Interviewer: What is the target?

Designer: Mini-ribonuclease 3 from Eubacteriales, possibly just one domain of it.

Interviewer: The target sequence is MNNQDCSAAVYAYVGDAVLEVYIREKLASSGISDTGTLSAMAQKLVCAEAQSLRLENILPLLSDEETTVYRLGRNHKTKTTPKHSTPGQYHRATGFEAVFGWLHLSGKTERARELFSAAYSDI

The starting minibinder, 66 residues long, is QSEAERRRALIRRIAHIARQADKLGDKALSDRAVGLILRVFQGGSLAEARREYRRLERELERLEAQ

Predicted complex (target, then binder):
């Protein structure tokens, strides 16, 4: 494992939280106040399966640098197999998250929100 | 009223089903309700959503009667 692999894992770690915040912001306009229901809605939007599908909306929009970050996250080796997604879905979701984490940690908030809006254009 | 207001109103009605089904231990019914909420939130057909809502409402009534 090299320093780029370690950085990609950290990017995905941060990106998970960034995407959660963006999704919860969108759900705040739903009119629902029950946090259990809001959490169930958020889970369906942030799970690896959903992220893998949303990735398809933004892959052609990624810069070369963003594509590199995506690939590093997608290709990052893990010691555990996720219980709720296929390995392919998990790897693509990790790459997806890594892009958002990297953008956030790089101070590129406007770009991160632009890509989020494209990925989740139906909400 | 506006379509947005109609969507939010329907979402609230479905959310009641999701919460009550979960409270009564019917996770499958609750999950179907959450899925319907998301379809409405994502711009799905209100006519189709109201039809499914009525089906979910009948299922909840049967559950509550047990």
């Amino acid at each position: 494992m090299n320093n780029q692999d370690c950085s990609a894992a950290v990017y995905a770690y941060v990106g998970d939280a960034v995407l959660e915040v963006y999704i919860r912001e969108k759900l705040a306009s739903s009119g629902i106040s029950d946090t259990g229901t809001l959490s169930a809605m958020a889970q369906k939007l942030v799970c690896a399966e959903a992220q893998s599908l949303r990735l398809e909306n933004i892959l052609p929009l990624l810069s070369d640098e963003e594509t590199t970050v995506y690939r590093l996250g997608r290709n990052h080796k893990t010691k555990t197999t996720p219980k709720h997604s296929t390995p392919g879905q998990y790897h693509r979701a990790t790459g997806f998250e890594a892009v958002f984490g990297w953008l956030h940690l790089s101070g590129k908030t406007e770009r991160a929100r632009e890509l989020f809006s494209a990925a989740y254009s139906d909400i | 009223q506006s379509e947005a207001e109609r969507r939010r109103a329907l979402i609230r009605r479905i959310a009641h089903i999701a919460r009550q089904a979960d409270k009564l231990g019917d996770k499958a019914l609750s999950d179907r309700a959450v899925g319907l909420i998301l379809r409405v939130f994502q711009g799905g057909s209100l006519a189709e959503a109201r039809r499914e809502y009525r089906r979910l409402e009948r299922e909840l009534e049967r559950l509550e009667a047990q």

Where do they meet?

Designer: The site spans the target's helical residues K26, L27, S29, S30, T37, A40, M41, K44, L45 and R54, plus loop residues G31, I32, D34, D122 and I123. The binder's first helix lies along the stretch from S30 to D34, and its second covers the patch around target M41 and K44. All structures and outcomes here come from computer predictions, without any laboratory measurement.

Interviewer: With the starting design as the reference, what does R8→T + A15→I + V34→R do to the binder?

Designer: It is predicted to diminish binding sharply, and no reliable pose emerges. In the reference, these positions touch target S30, I32 and the A40/M41/K44 patch, respectively. Arginine beside K44 may be repelled, but the replacements can't be judged separately.

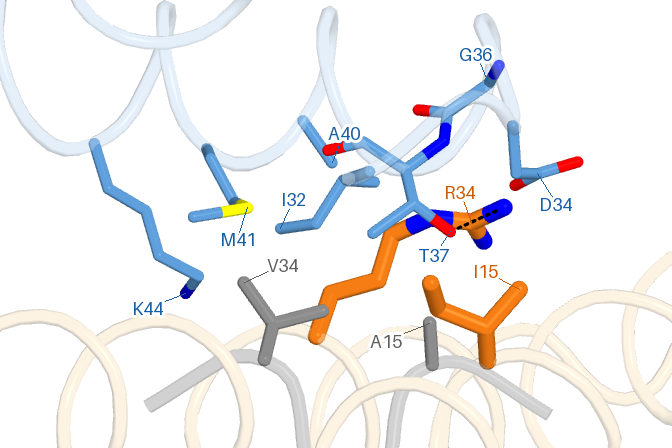
V34→R and A15→I near target I32, A40, M41 and K44, with old side chains gray, new ones orange and target residues blue. Here and below, any dashes link polar atoms that lie close in one sampled model; some don't hold up in repeat predictions, and the text doesn't count them.

Interviewer: What about F41→H + Q42→P?

Designer: That variant is expected to be a much weaker binder, with uncertain placement. F41 normally rests against target K26, L27, S30 and I123, while Q42 hydrogen-bonds to target D122. Histidine is more polar than phenylalanine, and proline could distort the second helix.

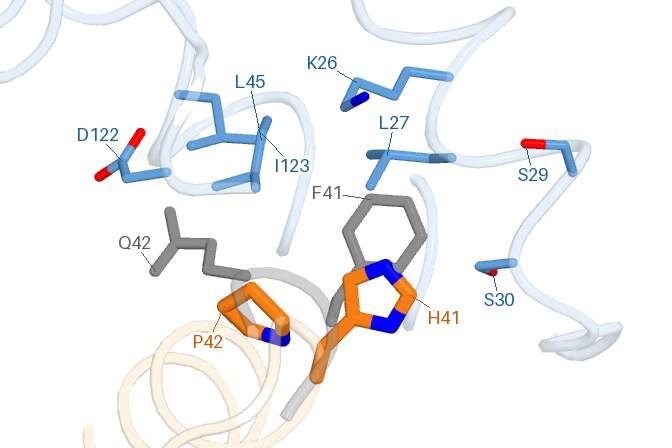
F41→H and Q42→P near target L27, S30, D122 and I123.

Interviewer: And A15→N + L38→F?

Designer: Predicted affinity falls steeply, and the docking is unresolved. A15 sits against target I32, and L38 against target M41, K44 and L45. Either larger side chain might crowd its partners.

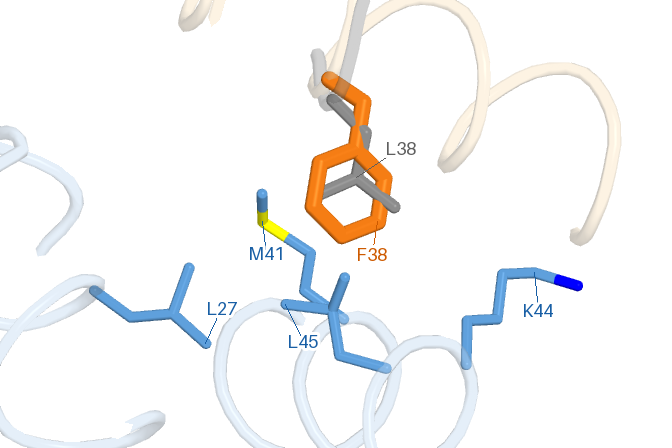
L38→F beside target M41, K44 and L45.

Interviewer: How does V34→L + F41→K fare?

Designer: It is expected to reduce affinity greatly, leaving no dependable pose. Leucine adds bulk against target A40, M41 and K44, while lysine brings charge to where the ring meets target L27 and I123. Either could be responsible.

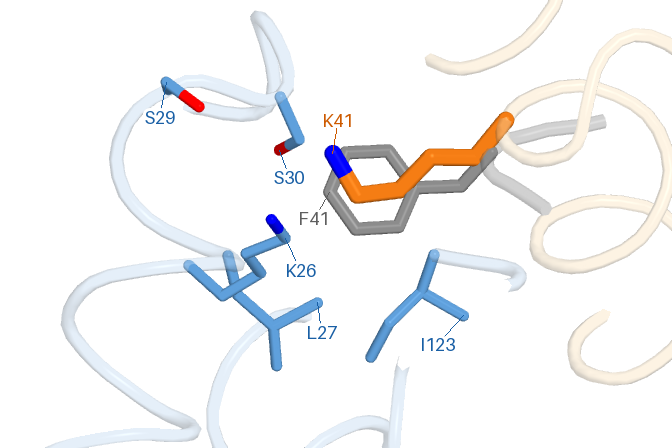
F41→K near target K26, L27, S30 and I123.

Interviewer: What happens with R8→M + R12→K + V34→Y?

Designer: Binding is predicted to diminish drastically, with no trustworthy arrangement. R8 contacts target S30 and R12 only grazes target G31. I suspect tyrosine is too big for valine's place over target A40, though it isn't isolated.

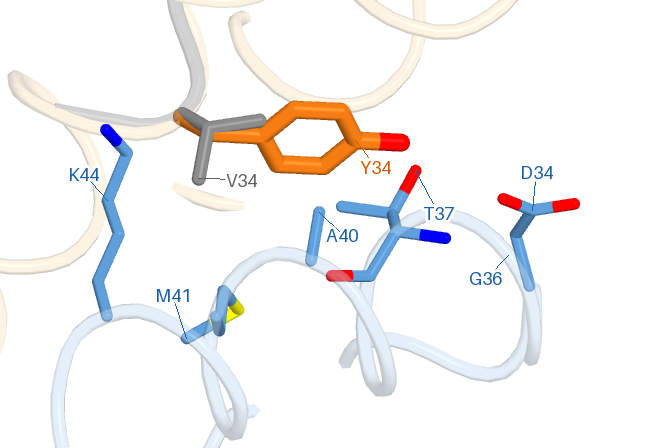
V34→Y, overlaid on the reference pose, near target A40, M41 and K44.

Interviewer: And F41→H by itself?

Designer: A far weaker binder is expected, with no settled pose. Histidine keeps a ring, but a smaller, polar one. The surface formed by target L27 and I123 therefore seems to need a substantial hydrophobic partner.

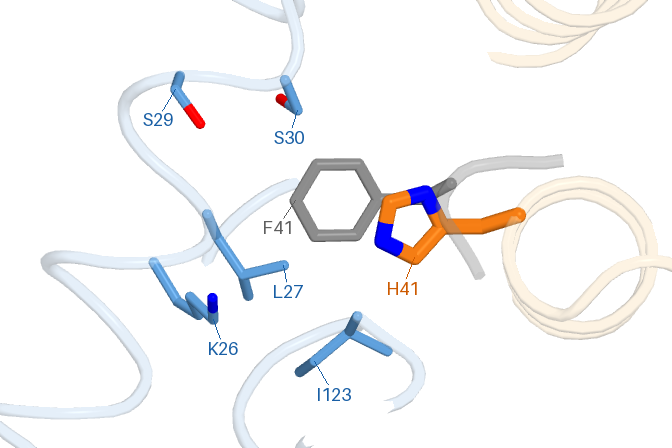
F41→H beside target L27, S30 and I123.

Interviewer: What does D31→R + F41→R do?

Designer: It is predicted to diminish binding severely, and the complex is poorly defined. Binder D31 forms a salt bridge with target K44, which arginine would turn into a meeting of like charges. The hydrophobic ring at 41 goes too.

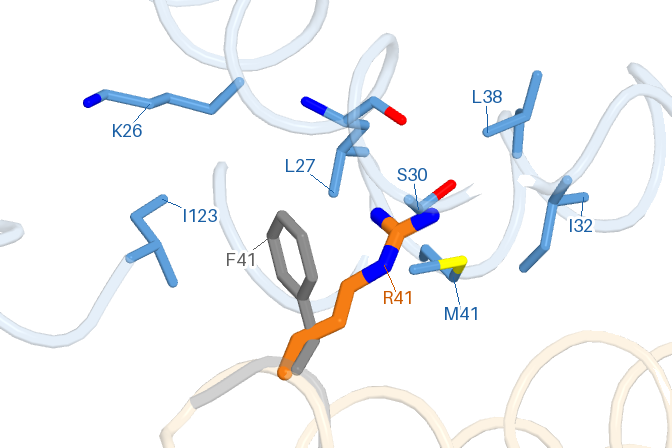
F41→R, overlaid on the reference pose, near target L27, I32 and I123.

Interviewer: How about R8→H + A15→M + F41→G?

Designer: Expected affinity is greatly reduced, without a credible pose. Glycine removes the side chain covering target L27 and I123 and tends to loosen helices. The replacements facing target S30 and I32 may also contribute.

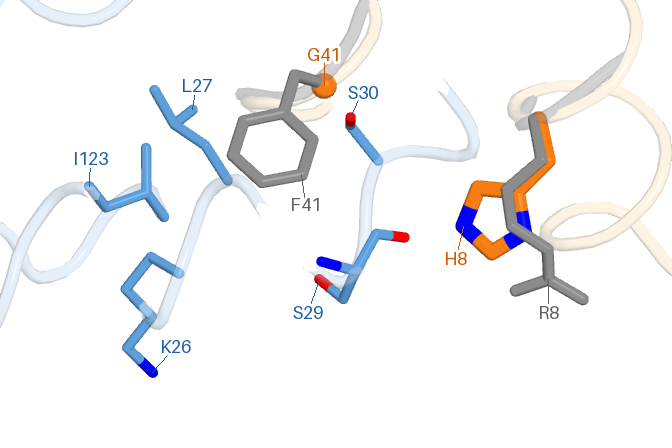
F41→G and R8→H, overlaid on the reference pose, near target L27, S30 and I123.

Interviewer: What comes of I37→Y?

Designer: This should be a much weaker binder, according to the prediction, which finds no firm placement. I37 nestles against target I32 and M41, a space that probably can't accommodate a large ring with a hydroxyl.

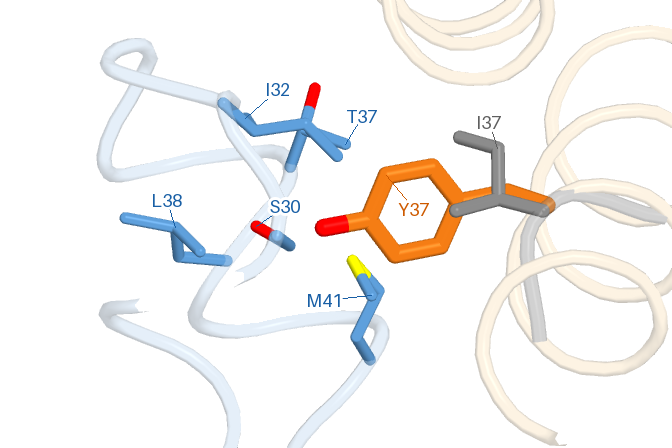
I37→Y, overlaid on the reference pose, near target I32 and M41.

Interviewer: And G35→D?

Designer: It is predicted to boost binding. Glycine hardly reaches target K44, whereas aspartate forms a salt bridge with it. That second acidic partner, alongside binder D31, plausibly explains the gain, even though binder F41 loses touch with target K26. This variant becomes the reference.

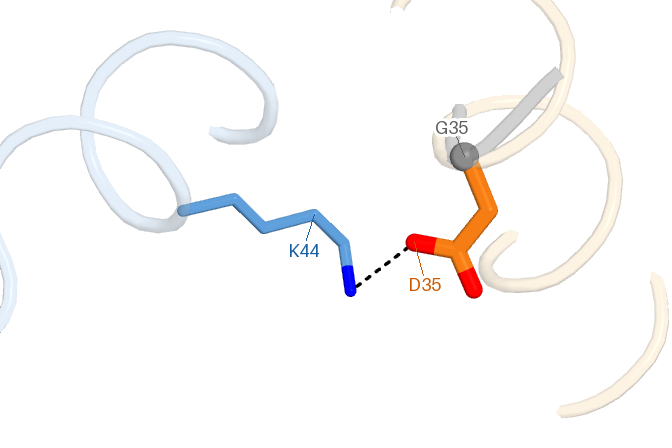
G35→D beside target K44.

Interviewer: What does R8→N + A18→N do on that background?

Designer: It is expected to reduce affinity. N18 gains a hydrogen bond to target T37, which alanine only brushes. But the shorter N8 largely loses target S30, and binder A15 comes away from target I32. The new bond apparently doesn't make up for the lost packing.

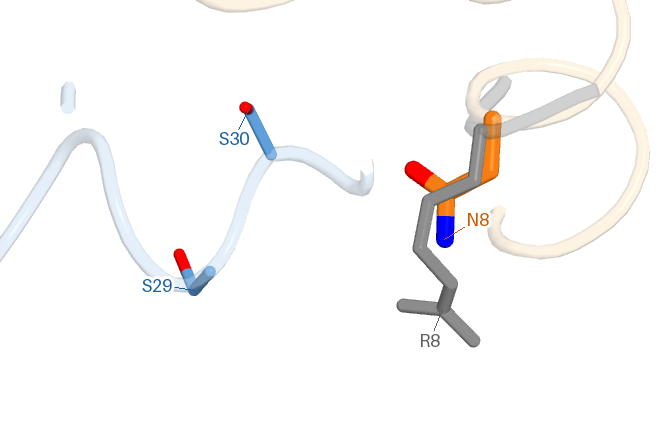
R8→N near target S29 and S30.

Interviewer: What about R8→M + D31→N + Q42→Y?

Designer: Predicted binding diminishes markedly, and no convincing pose remains. Asparagine can't keep D31's salt bridge to target K44. The side chains meeting target S30 and D122 change too, so the cause is unclear.

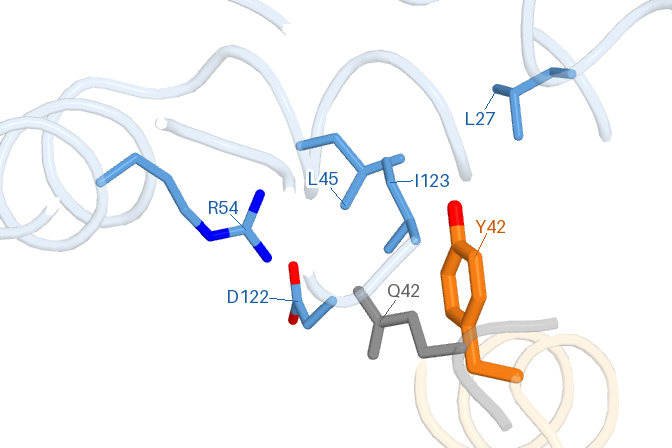
Q42→Y near target R54, D122 and I123.

Interviewer: And R12→P + A18→L?

Designer: A far weaker binder is expected. L18 settles against target T37, and binder F41 picks up target M41, but P12 loses arginine's faint touch on target G31. Binder A15 and I37 both leave target I32, and binder V34 leaves target M41. Proline may bend the first helix, or leucine may wedge it away.

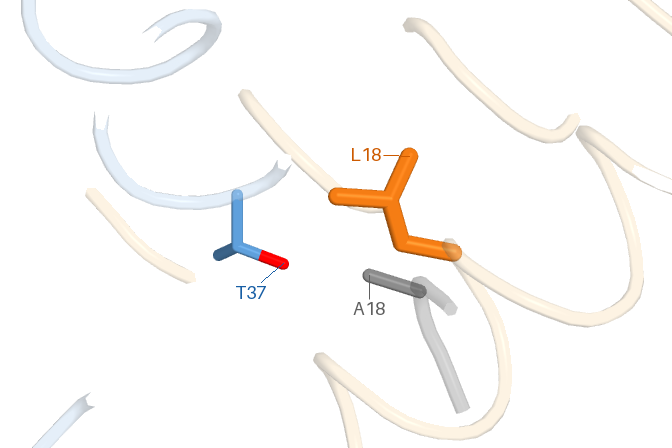
A18→L beside target T37.

Interviewer: How does R12→Q + R19→A + Q42→M fare?

Designer: It is expected to enhance affinity. Q12 turns a glancing contact into a hydrogen bond with the backbone of target G31. M42 touches target I123 as well as D122, suiting its nonpolar chain, while A19 mostly gives up arginine's contact with target D34. The credit can't be divided, and all three enter the reference.

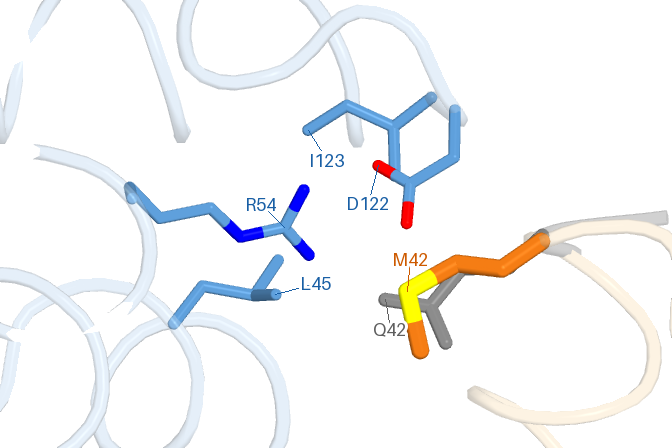
Q42→M near target L45, R54, D122 and I123.

Interviewer: What happens with A4→P + I11→R?

Designer: This variant is expected to be a stronger binder. Position 11 trades contact with target I32 for packing and a backbone hydrogen bond at target S30, and binder R8 and Q12 now lie against target G31. Arginine's long reach may help seat the helix along this loop. Position 4 has no lasting target contact either way, though proline could act indirectly. Both carry forward.

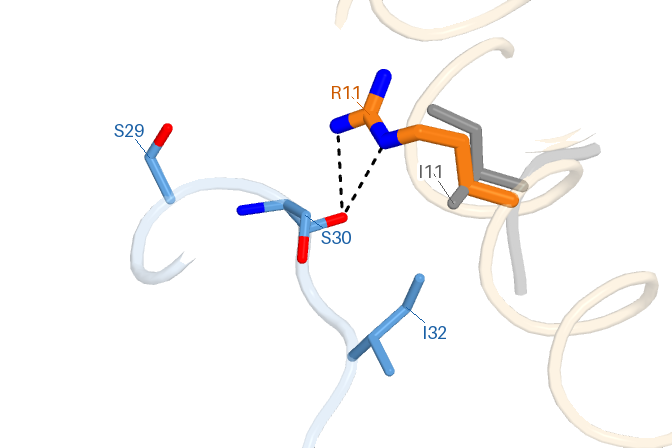
I11→R near target S29, S30 and I32.

Interviewer: And R13→K + A15→S?

Designer: Predicted binding is essentially unchanged, so the reference stays. Neither residue at 13 engages the target steadily, and serine, probably because it is small, keeps alanine's contact with target I32.

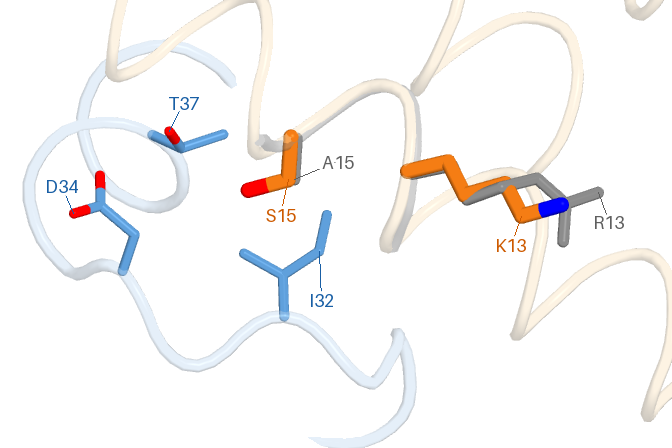
A15→S and R13→K, with target I32, D34 and T37.

Interviewer: What does D31→V + I37→V + L38→R do?

Designer: It is expected to reduce affinity heavily, and the pose becomes uncertain. The replacements remove an acidic partner of target K44, shorten the side chain against target I32 and M41, and put positive charge beside K44. Any of these could matter.

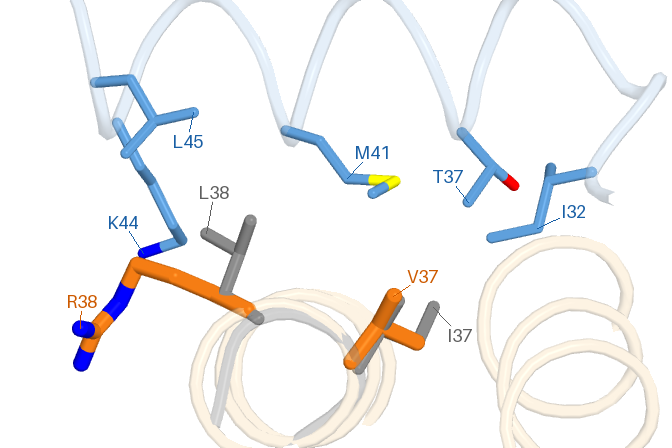
L38→R and I37→V, overlaid on the reference pose, near target I32, M41, K44 and L45.

Interviewer: How about A18→N + F41→I?

Designer: That is predicted to diminish binding. N18 again hydrogen-bonds to target T37, but I41 keeps only target I123, losing L27 and S30. Isoleucine seems too small to span the patch, although asparagine may share the blame.

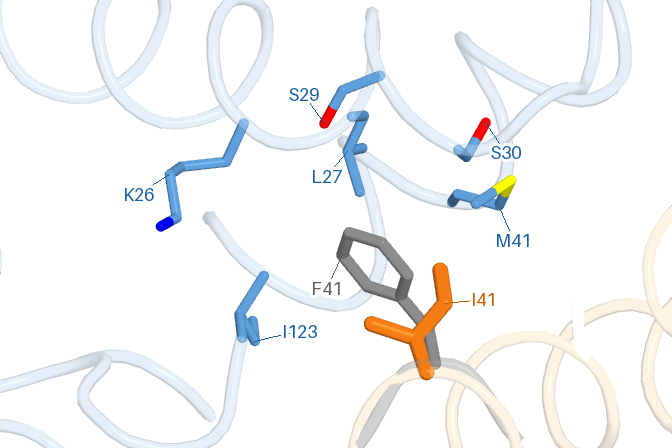
F41→I near target L27, S30 and I123.

Interviewer: And L38→D?

Designer: A much weaker binder is expected, with no reliable docking. Leucine lies against target M41, K44 and L45. Even with that lysine nearby, aspartate probably sacrifices too much hydrophobic contact and puts charge against nonpolar neighbours.

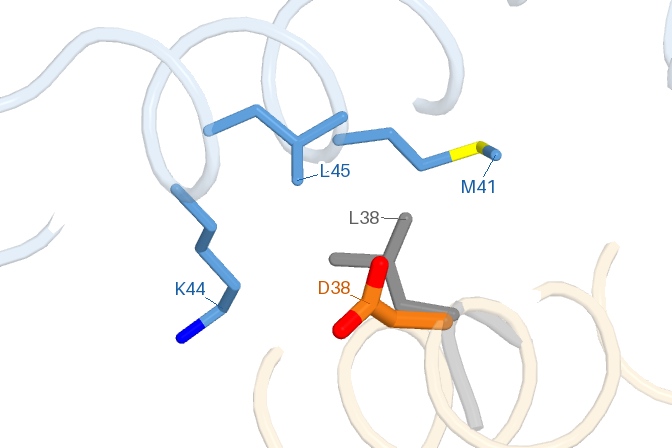
L38→D, overlaid on the reference pose, near target M41, K44 and L45.

Interviewer: Which design comes out best?

Designer: The one carrying A4→P + I11→R + R12→Q + R19→A + G35→D + Q42→M. It has a confidently modelled interface and is expected to be a far stronger binder than the start.

Its sequence is QSEPERRRALRQRIAHIAAQADKLGDKALSDRAVDLILRVFMGGSLAEARREYRRLERELERLEAQ

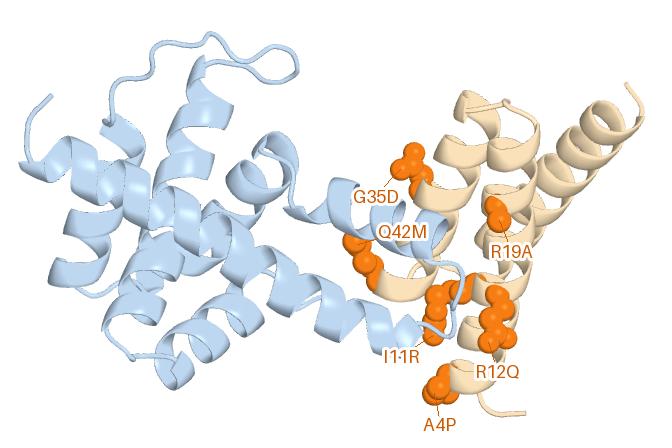
The whole final complex, with the target pale blue, the binder pale orange and side chains that differ from the start as orange spheres.

Interviewer: So what does this target want from a binder?

Designer: The predictions favor a hydrophobic face on the second helix, with V34, I37 and L38 around target M41, and F41 spanning target L27 and I123. The single replacements I37→Y, L38→D and F41→H are each predicted to diminish binding sharply. The case for valine at 34 rests only on combined replacements.

At the edges, they favor acidic binder residues at 31 and 35 for target K44. With less certain individual credit, they also favor methionine at 42 against target I123, a small residue at 15 against target I32, and R11 and Q12 hydrogen-bonding to the backbone of target S30 and G31.

They argue against charge or excess bulk in the hydrophobic face and against shrinking F41. Variants with proline at 12 or 42, or a larger residue at 18, also fare worse, though always alongside another replacement.